The target was a DUF2508 domain-containing protein from Bacillota.

Target sequence: MGDISNKELKFKNILDSFKSQKDQDVKNDLYANLESAKKEWEEAKNIFENVSEPDLVDYAIYNVEAAEKKYVYLLRQIKNENAM

Starting nanobody, numbered sequentially along its chain: QWQLVESGGGLVQAGGSLRLSCTASGFEVSEHILGWYRQTAGNEREWVAFIRTSGTTVYADSVKGRFTISRDNAKNTVYLQMNSLKPEDTAVYYCAALRPGGTPFFHWGQGTPVTVSS

Predicted starting complex, target first:
């Protein structure tokens, strides 16, 4: 039970240190979005490699193109944030 | 490191044929998805045909039945046979390869111009 009290105080101190970290929140969002975009890109490539339905081929190719554009955009945003 | 070199473009009459070649270096064409895009003035590039690592092929509706993509692994070359050409097929044709784990995801050749006169 004392371990819980010590962890609560330690956790509160950590939370207080983050109170005015708007820049950190922006960077965390960008990196999270970059990871999501990378997964979308890998998934899009896998779908295109395996799609058999003719009506879905066009969608699959555009999805690969869109995923690359999103990934490149997010990389650019991260580069801009790191330059600040 | 990766290079794609297109050739075979030129001027041709409507109804004629051309064969484009795309020779790769730095990688094996059999291990990657390769394809052809084309671009007309003032427009974005549009996909035309792909050959997948399995060897299966896909075509845009506008060229289906007229264009054939193929691969010669011994020559490390991808071809686009273009038959029954129309003035609307006039464009710069680009070879592209999907690069795993790289950015940009597409690796491009420098393009080969095709003009189809009416």
């Amino acid at each position: 039970m004392g371990d819980i009290s010590n962890k609560e105080l330690k956790f509160k101190n950590i939370l207080d240190s983050f109170k005015s970290q708007k820049d950190q929140d922006v960077k965390n969002d960008l990196y999270a979005n970059l990871e999501s975009a990378k997964k979308e890109w890998e998934e899009a490539k896998n779908i295109f490699e395996n799609v058999s339905e003719p009506d879905l081929v066009d969608y699959a190719i555009y999805n690969v193109e869109a995923a690359e554009k999103k990934y490149v955009y997010l990389l650019r945003q991260i580069k801009n944030e790191n330059a600040m | 490191q990766w290079q794609l070199v297109e050739s075979g473009g030129g001027l041709v009459q409507a109804g004629g044929s051309l064969r484009l070649s795309c020779t790769a270096s730095g990688f094996e064409v059999s291990e990657h998805i390769l394809g052809w895009y084309r671009q007309t003035a003032g427009n974005e590039r549009e996909w035309v045909a792909f050959i997948r690592t399995s060897g299966t092929t896909v075509y845009a509706d506008s060229v289906k039945g007229r264009f054939t993509i193929s691969r010669d692994n011994a020559k490390n070359t991808v071809y686009l046979q273009m038959n029954s050409l129309k003035p609307e097929d006039t464009a710069v044709y680009y070879c592209a390869a999907l690069r795993p784990g790289g950015t940009p995801f597409f690796h491009w050749g420098q393009g080969t111009p095709v003009t189809v006169s009416s």

All structures and binding outcomes described here were computed by a predictive model rather than measured.

The first variant carried T103S, and its complex was predicted to be about as stable as the starting one. In the binder's CDR3, T103 lay against target Y71, and serine kept that contact. The threonine methyl group therefore seemed to add little, and the starting design remained the incumbent.

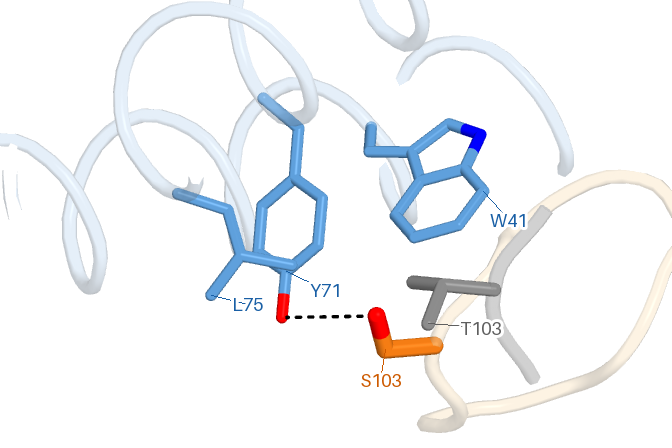
T103S near target W41, Y71 and L75, with the old side chain in gray, the new one in orange and target residues in blue. Dashes in these pictures mark polar contacts in a single prediction; the discussion ignores those that don't recur across predictions.

In this binder, L98V reduced predicted binding. The CDR3 leucine had only grazed target F48 and V64, yet with valine the nanobody could not be placed with confidence. Such light contacts hardly explained the loss, although a shorter, β-branched residue may have altered the base of the loop. Leucine stayed.

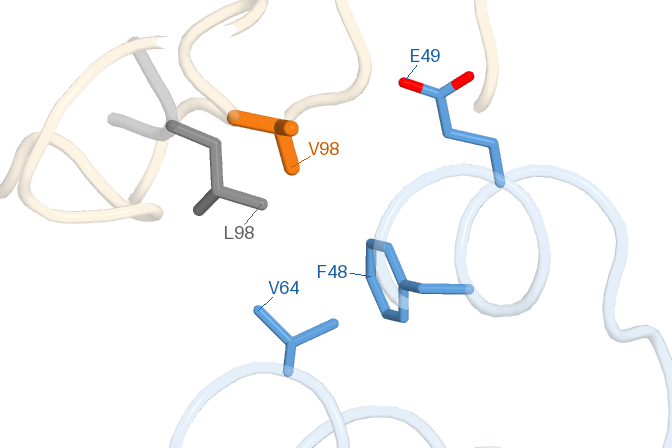
L98V beside target F48, E49 and V64.

When T53S/F106L was introduced, the computed verdict was severe impairment. In CDR2, T53 had hydrogen-bonded to target E49. In CDR3, F106 had rested on target V64, E65 and E68, with a backbone hydrogen bond to E68. The variant had no reliable pose and was dropped. Losing the broad aromatic ring was a plausible cause, but this pair alone could not assign the blame.

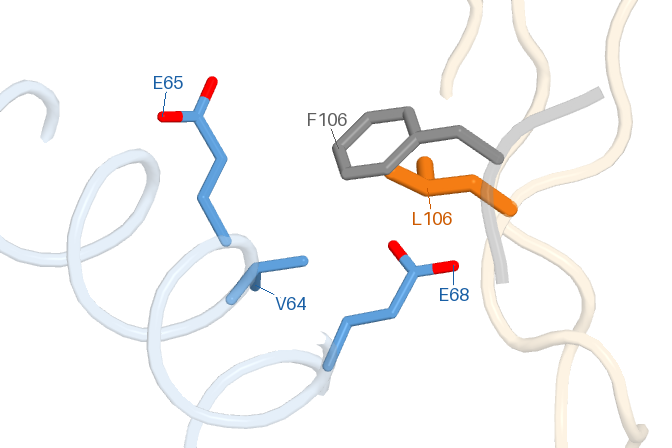
The F106L substitution with target V64, E65 and E68.

For F105L, the calculation gave tighter binding. The CDR3 phenylalanine had packed against target W41 and E68 and bonded to E68 through its backbone. Leucine kept the packing, gave up the bond and also reached target Y71.

The effects spread along the loop: binder R99 gained backbone hydrogen bonds to target W41 and K45, and binder G101 gained one to E42. Meanwhile the binder lost the bonds from W47 to target D58 and from F106 to target E68, along with the contact of T103 with target Y71. The smaller side chain may have let CDR3 settle more favorably against the helical surface. This variant became the incumbent.

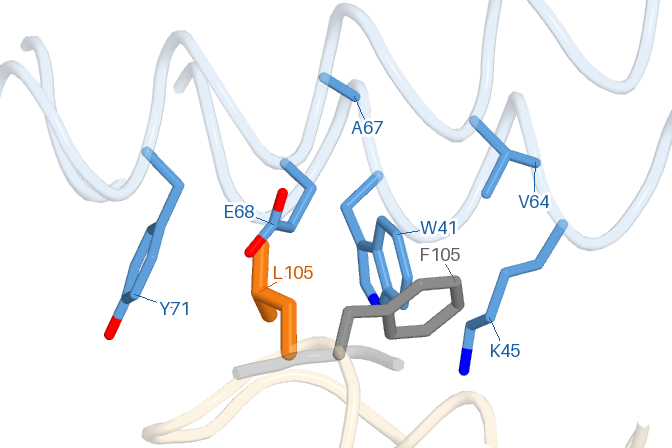
F105L among target W41, K45, V64, A67, E68 and Y71.

Added to that design, P100S/L105R was predicted to favor complex formation further. In CDR3, P100 had merely brushed target W41, E42 and K45, whereas serine hydrogen-bonded to K45. Arginine at 105 left the leucine's contacts with target W41 and Y71, lay along E68 and V72, and formed a salt bridge with E68. Binder P104 now packed against target K38 and W41, and binder W47 recovered its bond to D58.

Both new side chains offered a polar partner to a charged target residue, which could account for the gain, though their shares could not be separated. Both were carried forward in the new incumbent.

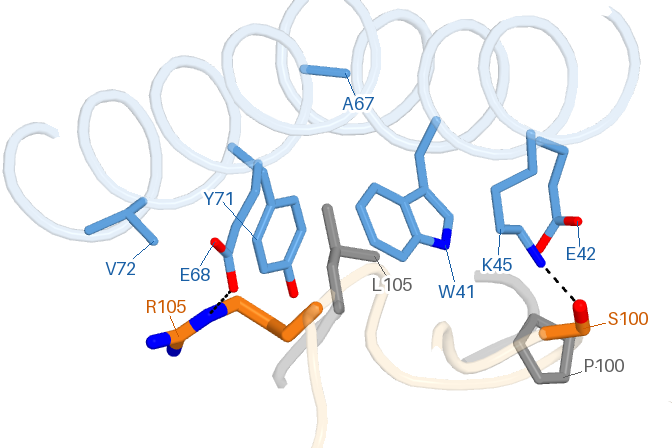
P100S and L105R with target residues including W41, E42, K45, E68 and V72.

Once the incumbent acquired R52T, the modelled complex was far less stable. R52, in CDR2, had hydrogen-bonded to the backbone of target F48 and V51 while lying against F48 and E49. With threonine, no convincing binding mode emerged. Arginine carries several hydrogen-bond donors on a long stem, and threonine was presumably too short to reach the same main-chain atoms.

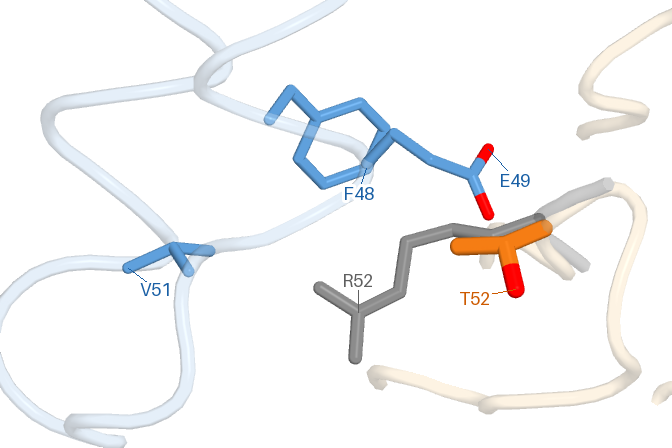
R52T laid onto the incumbent's pose, with target F48, E49 and V51.

In the same background, F106G sharply reduced predicted binding. The incumbent's F106 sat against target W41, V64, E65 and E68, its backbone bonded to E68, whereas glycine made no consistent contact. Elsewhere, binder L98 shifted from target W41 to F48, and binder I33 and Y37 gained packing on E49 and E65, respectively. CDR2 lost the contact of R52 with target F48 and a bond from S54 to target E49. These adjustments apparently could not replace the surface covered by the ring, and F106 was retained.

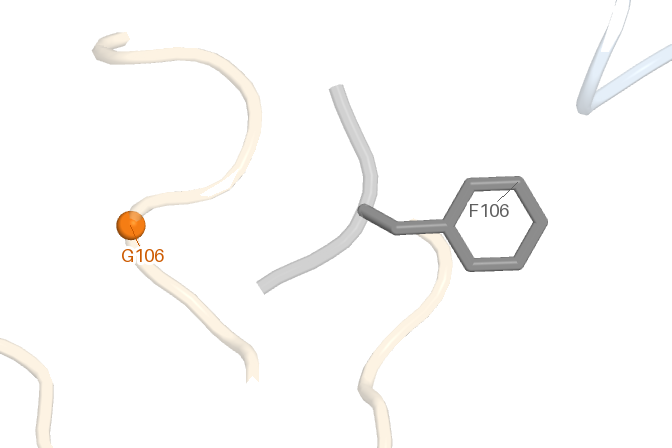
F106G, with the incumbent laid onto the variant's pose and no target residue close enough to be drawn.

With V58I, the predicted result was impairment. Both side chains, in CDR2, touched target F48 and V57, so the local contacts offered no clear explanation. However, binder R52 no longer packed against F48, and binder R105 lost both its salt bridge to target E68 and its contact with V72. The extra carbon may have nudged the whole nanobody out of its preferred seat. Valine was kept.

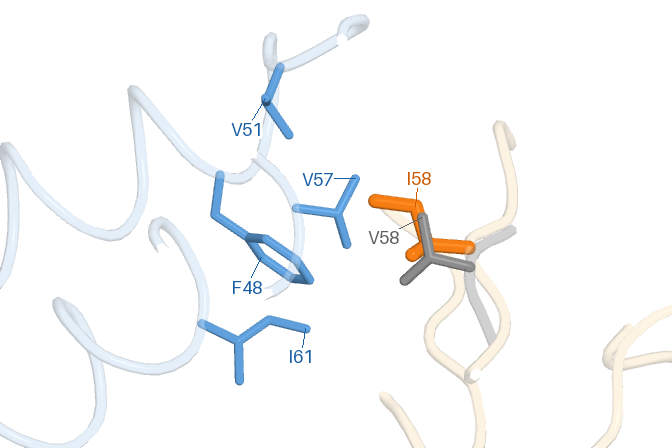
V58I next to target F48, V51, V57 and I61.

Much weaker binding was computed for F50G/S100G. F50, in CDR2, had covered the hydrophobic target residues F48 and I61, and S100, in CDR3, had bonded to target K45. With both side chains gone, the model found no dependable arrangement for the complex. A cavity in place of the ring, a missing hydroxyl and a more flexible backbone could each have contributed, and neither substitution was adopted.

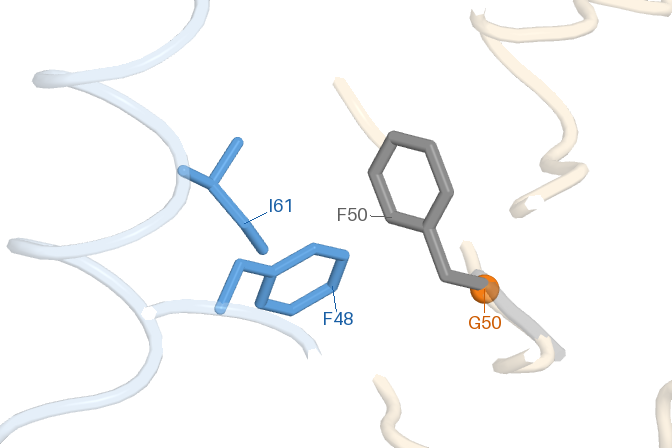
F50G laid onto the incumbent's pose, facing target F48 and I61.

V58L/R105W was expected to disfavor complex formation strongly. Binder V58 had fitted against target F48 and V57, and binder R105 had paired with E68 while touching V72. The variant's placement was too uncertain to read new contacts from it. Tryptophan could not supply the positive charge, and leucine added bulk where isoleucine had already fared poorly, so either might have been responsible. The incumbent stood.

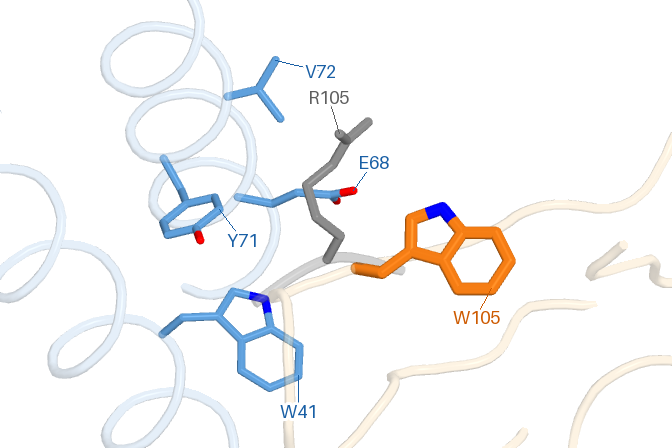
The R105W substitution with target W41, E68, Y71 and V72.

With T53S alone, the complex was predicted to be about as stable as before. Serine preserved both the side-chain and backbone hydrogen bonds to target E49, suggesting that the methyl group at this CDR2 position was dispensable. That also pointed to F106L as the likelier culprit in T53S/F106L, although that pair had been made in the starting design. With nothing gained, threonine stayed.

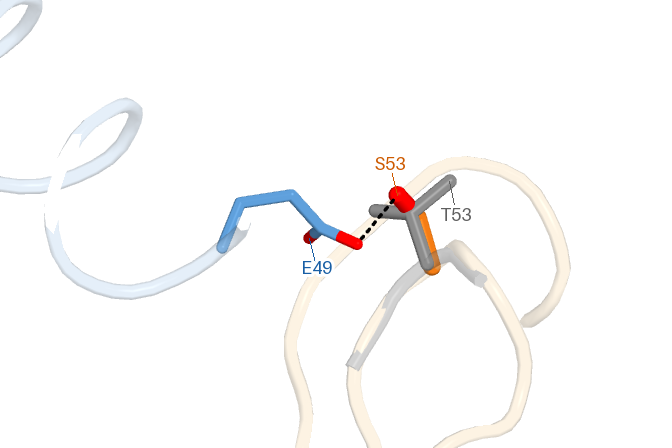
T53S beside target E49.

In the incumbent, R52T/T53S greatly reduced modelled binding. These CDR2 neighbors had together held target F48, E49 and V51, and the variant could not be positioned reliably. Here the single substitutions allowed a direct comparison: T53S had been neutral and R52T very damaging, so loss of the arginine most likely explained the result. The pair was discarded.

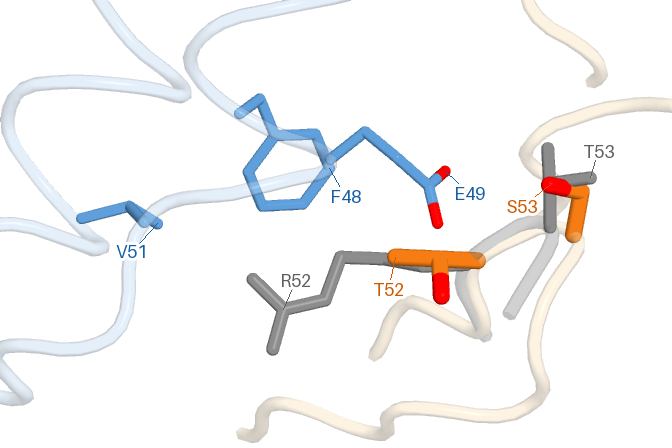
R52T/T53S laid onto the incumbent's pose, with target F48, E49 and V51.

When L98Q was introduced, the prediction was again severe impairment. Although L98 had made only glancing contacts in the starting design, in the incumbent it packed against target W41, K45 and V64. Glutamine left the binding mode unresolved. An aromatic ring, a valine and the aliphatic stem of a lysine form a largely nonpolar site, where an amide would probably shed water without finding good partners.

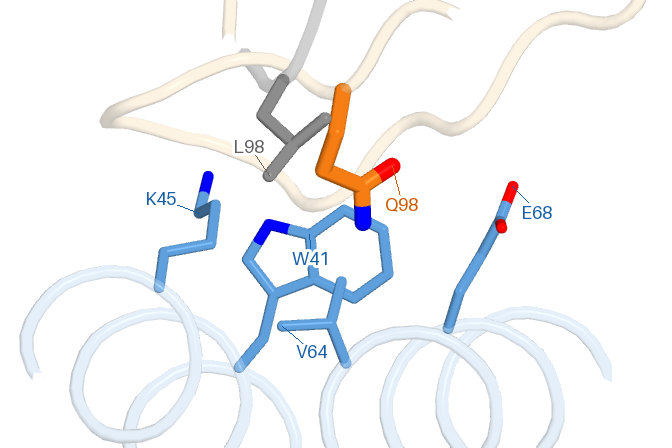
L98Q among target W41, K45, V64 and E68.

Computed binding was essentially unaltered by T103V. The CDR3 threonine had leaned on target Y71, and the similarly shaped valine only skimmed it. Together with the earlier serine variant, this suggested that neither the hydroxyl nor the methyl group mattered much here. The incumbent was unchanged.

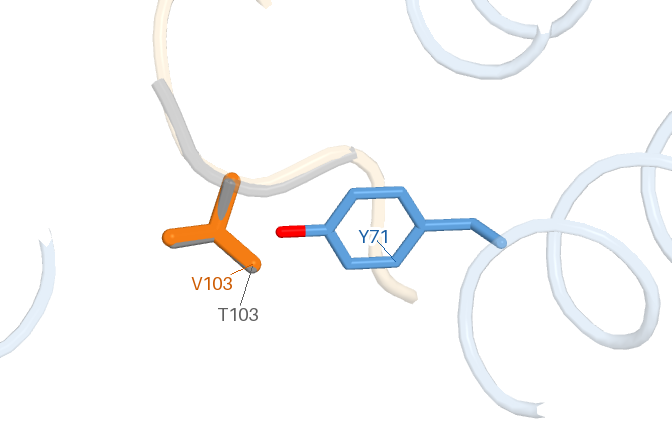
T103V next to target Y71.

R52A/G101M was predicted to disfavor the complex heavily. Alanine removed the CDR2 side chain that had bonded to the backbone of target F48 and V51, while methionine added bulk in CDR3 where the glycine backbone had bonded to target E42. No trustworthy pose remained. Given the R52T result, losing arginine could have been enough, so the effect of G101M stayed unknown. Neither was kept.

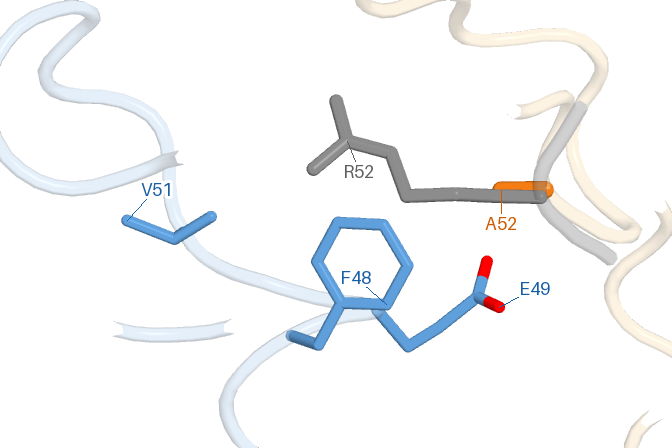
R52A laid onto the incumbent's pose, near target F48, E49 and V51.

When the binder acquired L98F, its modelled complex became far less stable. Leucine's fit against target W41, K45 and V64 gave way to an ill-defined pose. Because phenylalanine is also hydrophobic, nonpolar character alone seemed insufficient, and the rigid ring may have been too large for the space. The incumbent kept its leucine.

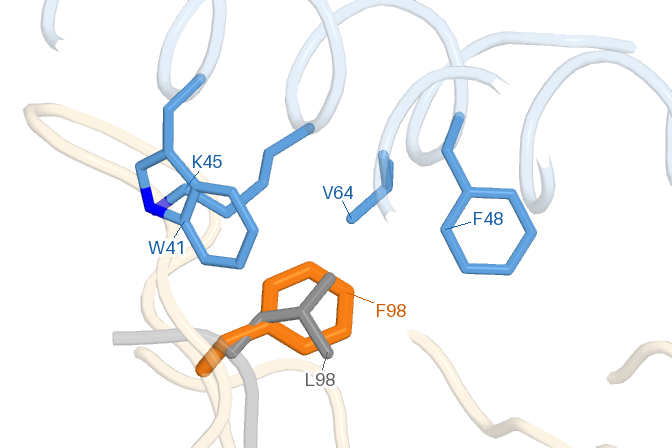
L98F laid onto the incumbent's pose, with target W41, K45, F48 and V64.

In this binder, L98M also cut predicted binding sharply. Methionine still touched target K45 and V64 but exchanged W41 for F48. In CDR2, S54 lost its hydrogen bonds to target E49 and R52 lost its packing on F48, while I33 in CDR1 gained contact with E49. Since valine, glutamine, phenylalanine and methionine had all fared worse, the position appeared to need leucine's particular length and branching.

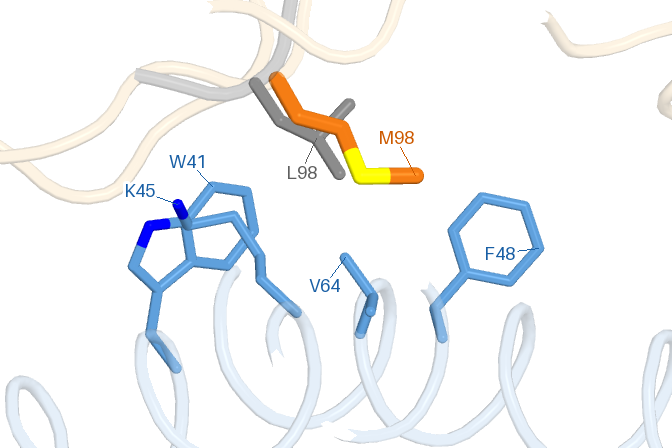
L98M among target W41, K45, F48 and V64.

With F50I/R52L, the computed verdict was a large impairment. These CDR2 residues had both contacted target F48, with F50 extending to I61 and R52 to E49 and V51. The variant could not be confidently placed. Isoleucine lacks the flat aromatic face, and a leucine side chain cannot donate hydrogen bonds. The result matched every other loss of R52 and so said little about F50I itself.

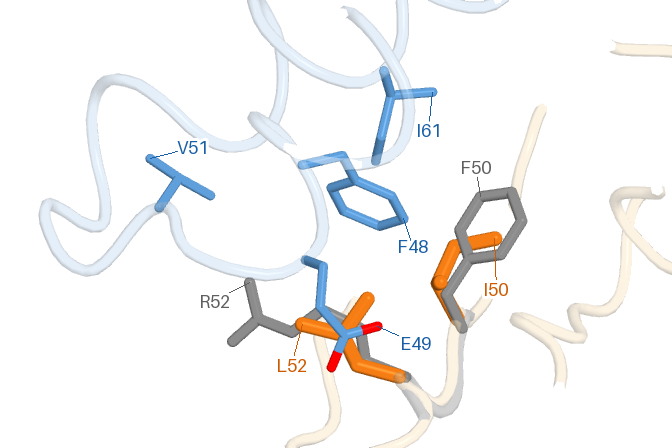
F50I/R52L laid onto the incumbent's pose, with target F48, E49, V51 and I61.

The best design overall was therefore the starting nanobody with P100S/F105R, reached through F105L and then P100S/L105R. Its predicted binding was far better than that of the start, and its interface was modelled with moderate confidence.

Final sequence: QWQLVESGGGLVQAGGSLRLSCTASGFEVSEHILGWYRQTAGNEREWVAFIRTSGTTVYADSVKGRFTISRDNAKNTVYLQMNSLKPEDTAVYYCAALRSGGTPRFHWGQGTPVTVSS

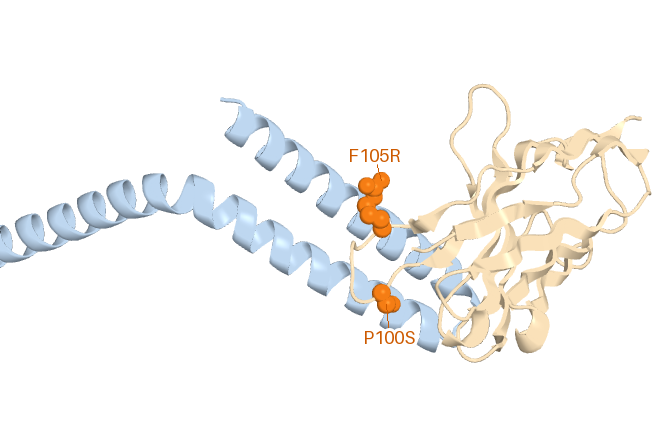
The whole final complex, with the target in pale blue, the binder in pale orange and the substituted side chains S100 and R105 as orange spheres.

Taken together, the predictions favored a binder that covered the hydrophobic parts of the target's helical face and gave the neighboring charges polar partners. In CDR2, that meant arginine at 52 to reach the backbone of target F48 and V51, and threonine or serine at 53, which joined S54 in bonding to target E49. Binder F50, never varied alone, and a compact valine at 58 covered the target's F48, V57 and I61. Framework Y37 and W47 bonded to target E65 and D58 but were not varied.

In CDR3, the predictions favored leucine at 98 and phenylalanine at 106 against target W41 and V64. They also favored serine at 100 together with arginine at 105, facing target K45 and E68, while the backbone of binder R99 and G101 bonded to target W41, K45 and E42. Position 103 tolerated serine or valine. The changes to avoid were replacing R52, removing the ring of F106, altering the shape or polarity of L98 and enlarging V58. At those last two positions, even conservative hydrophobic substitutions weakened predicted binding.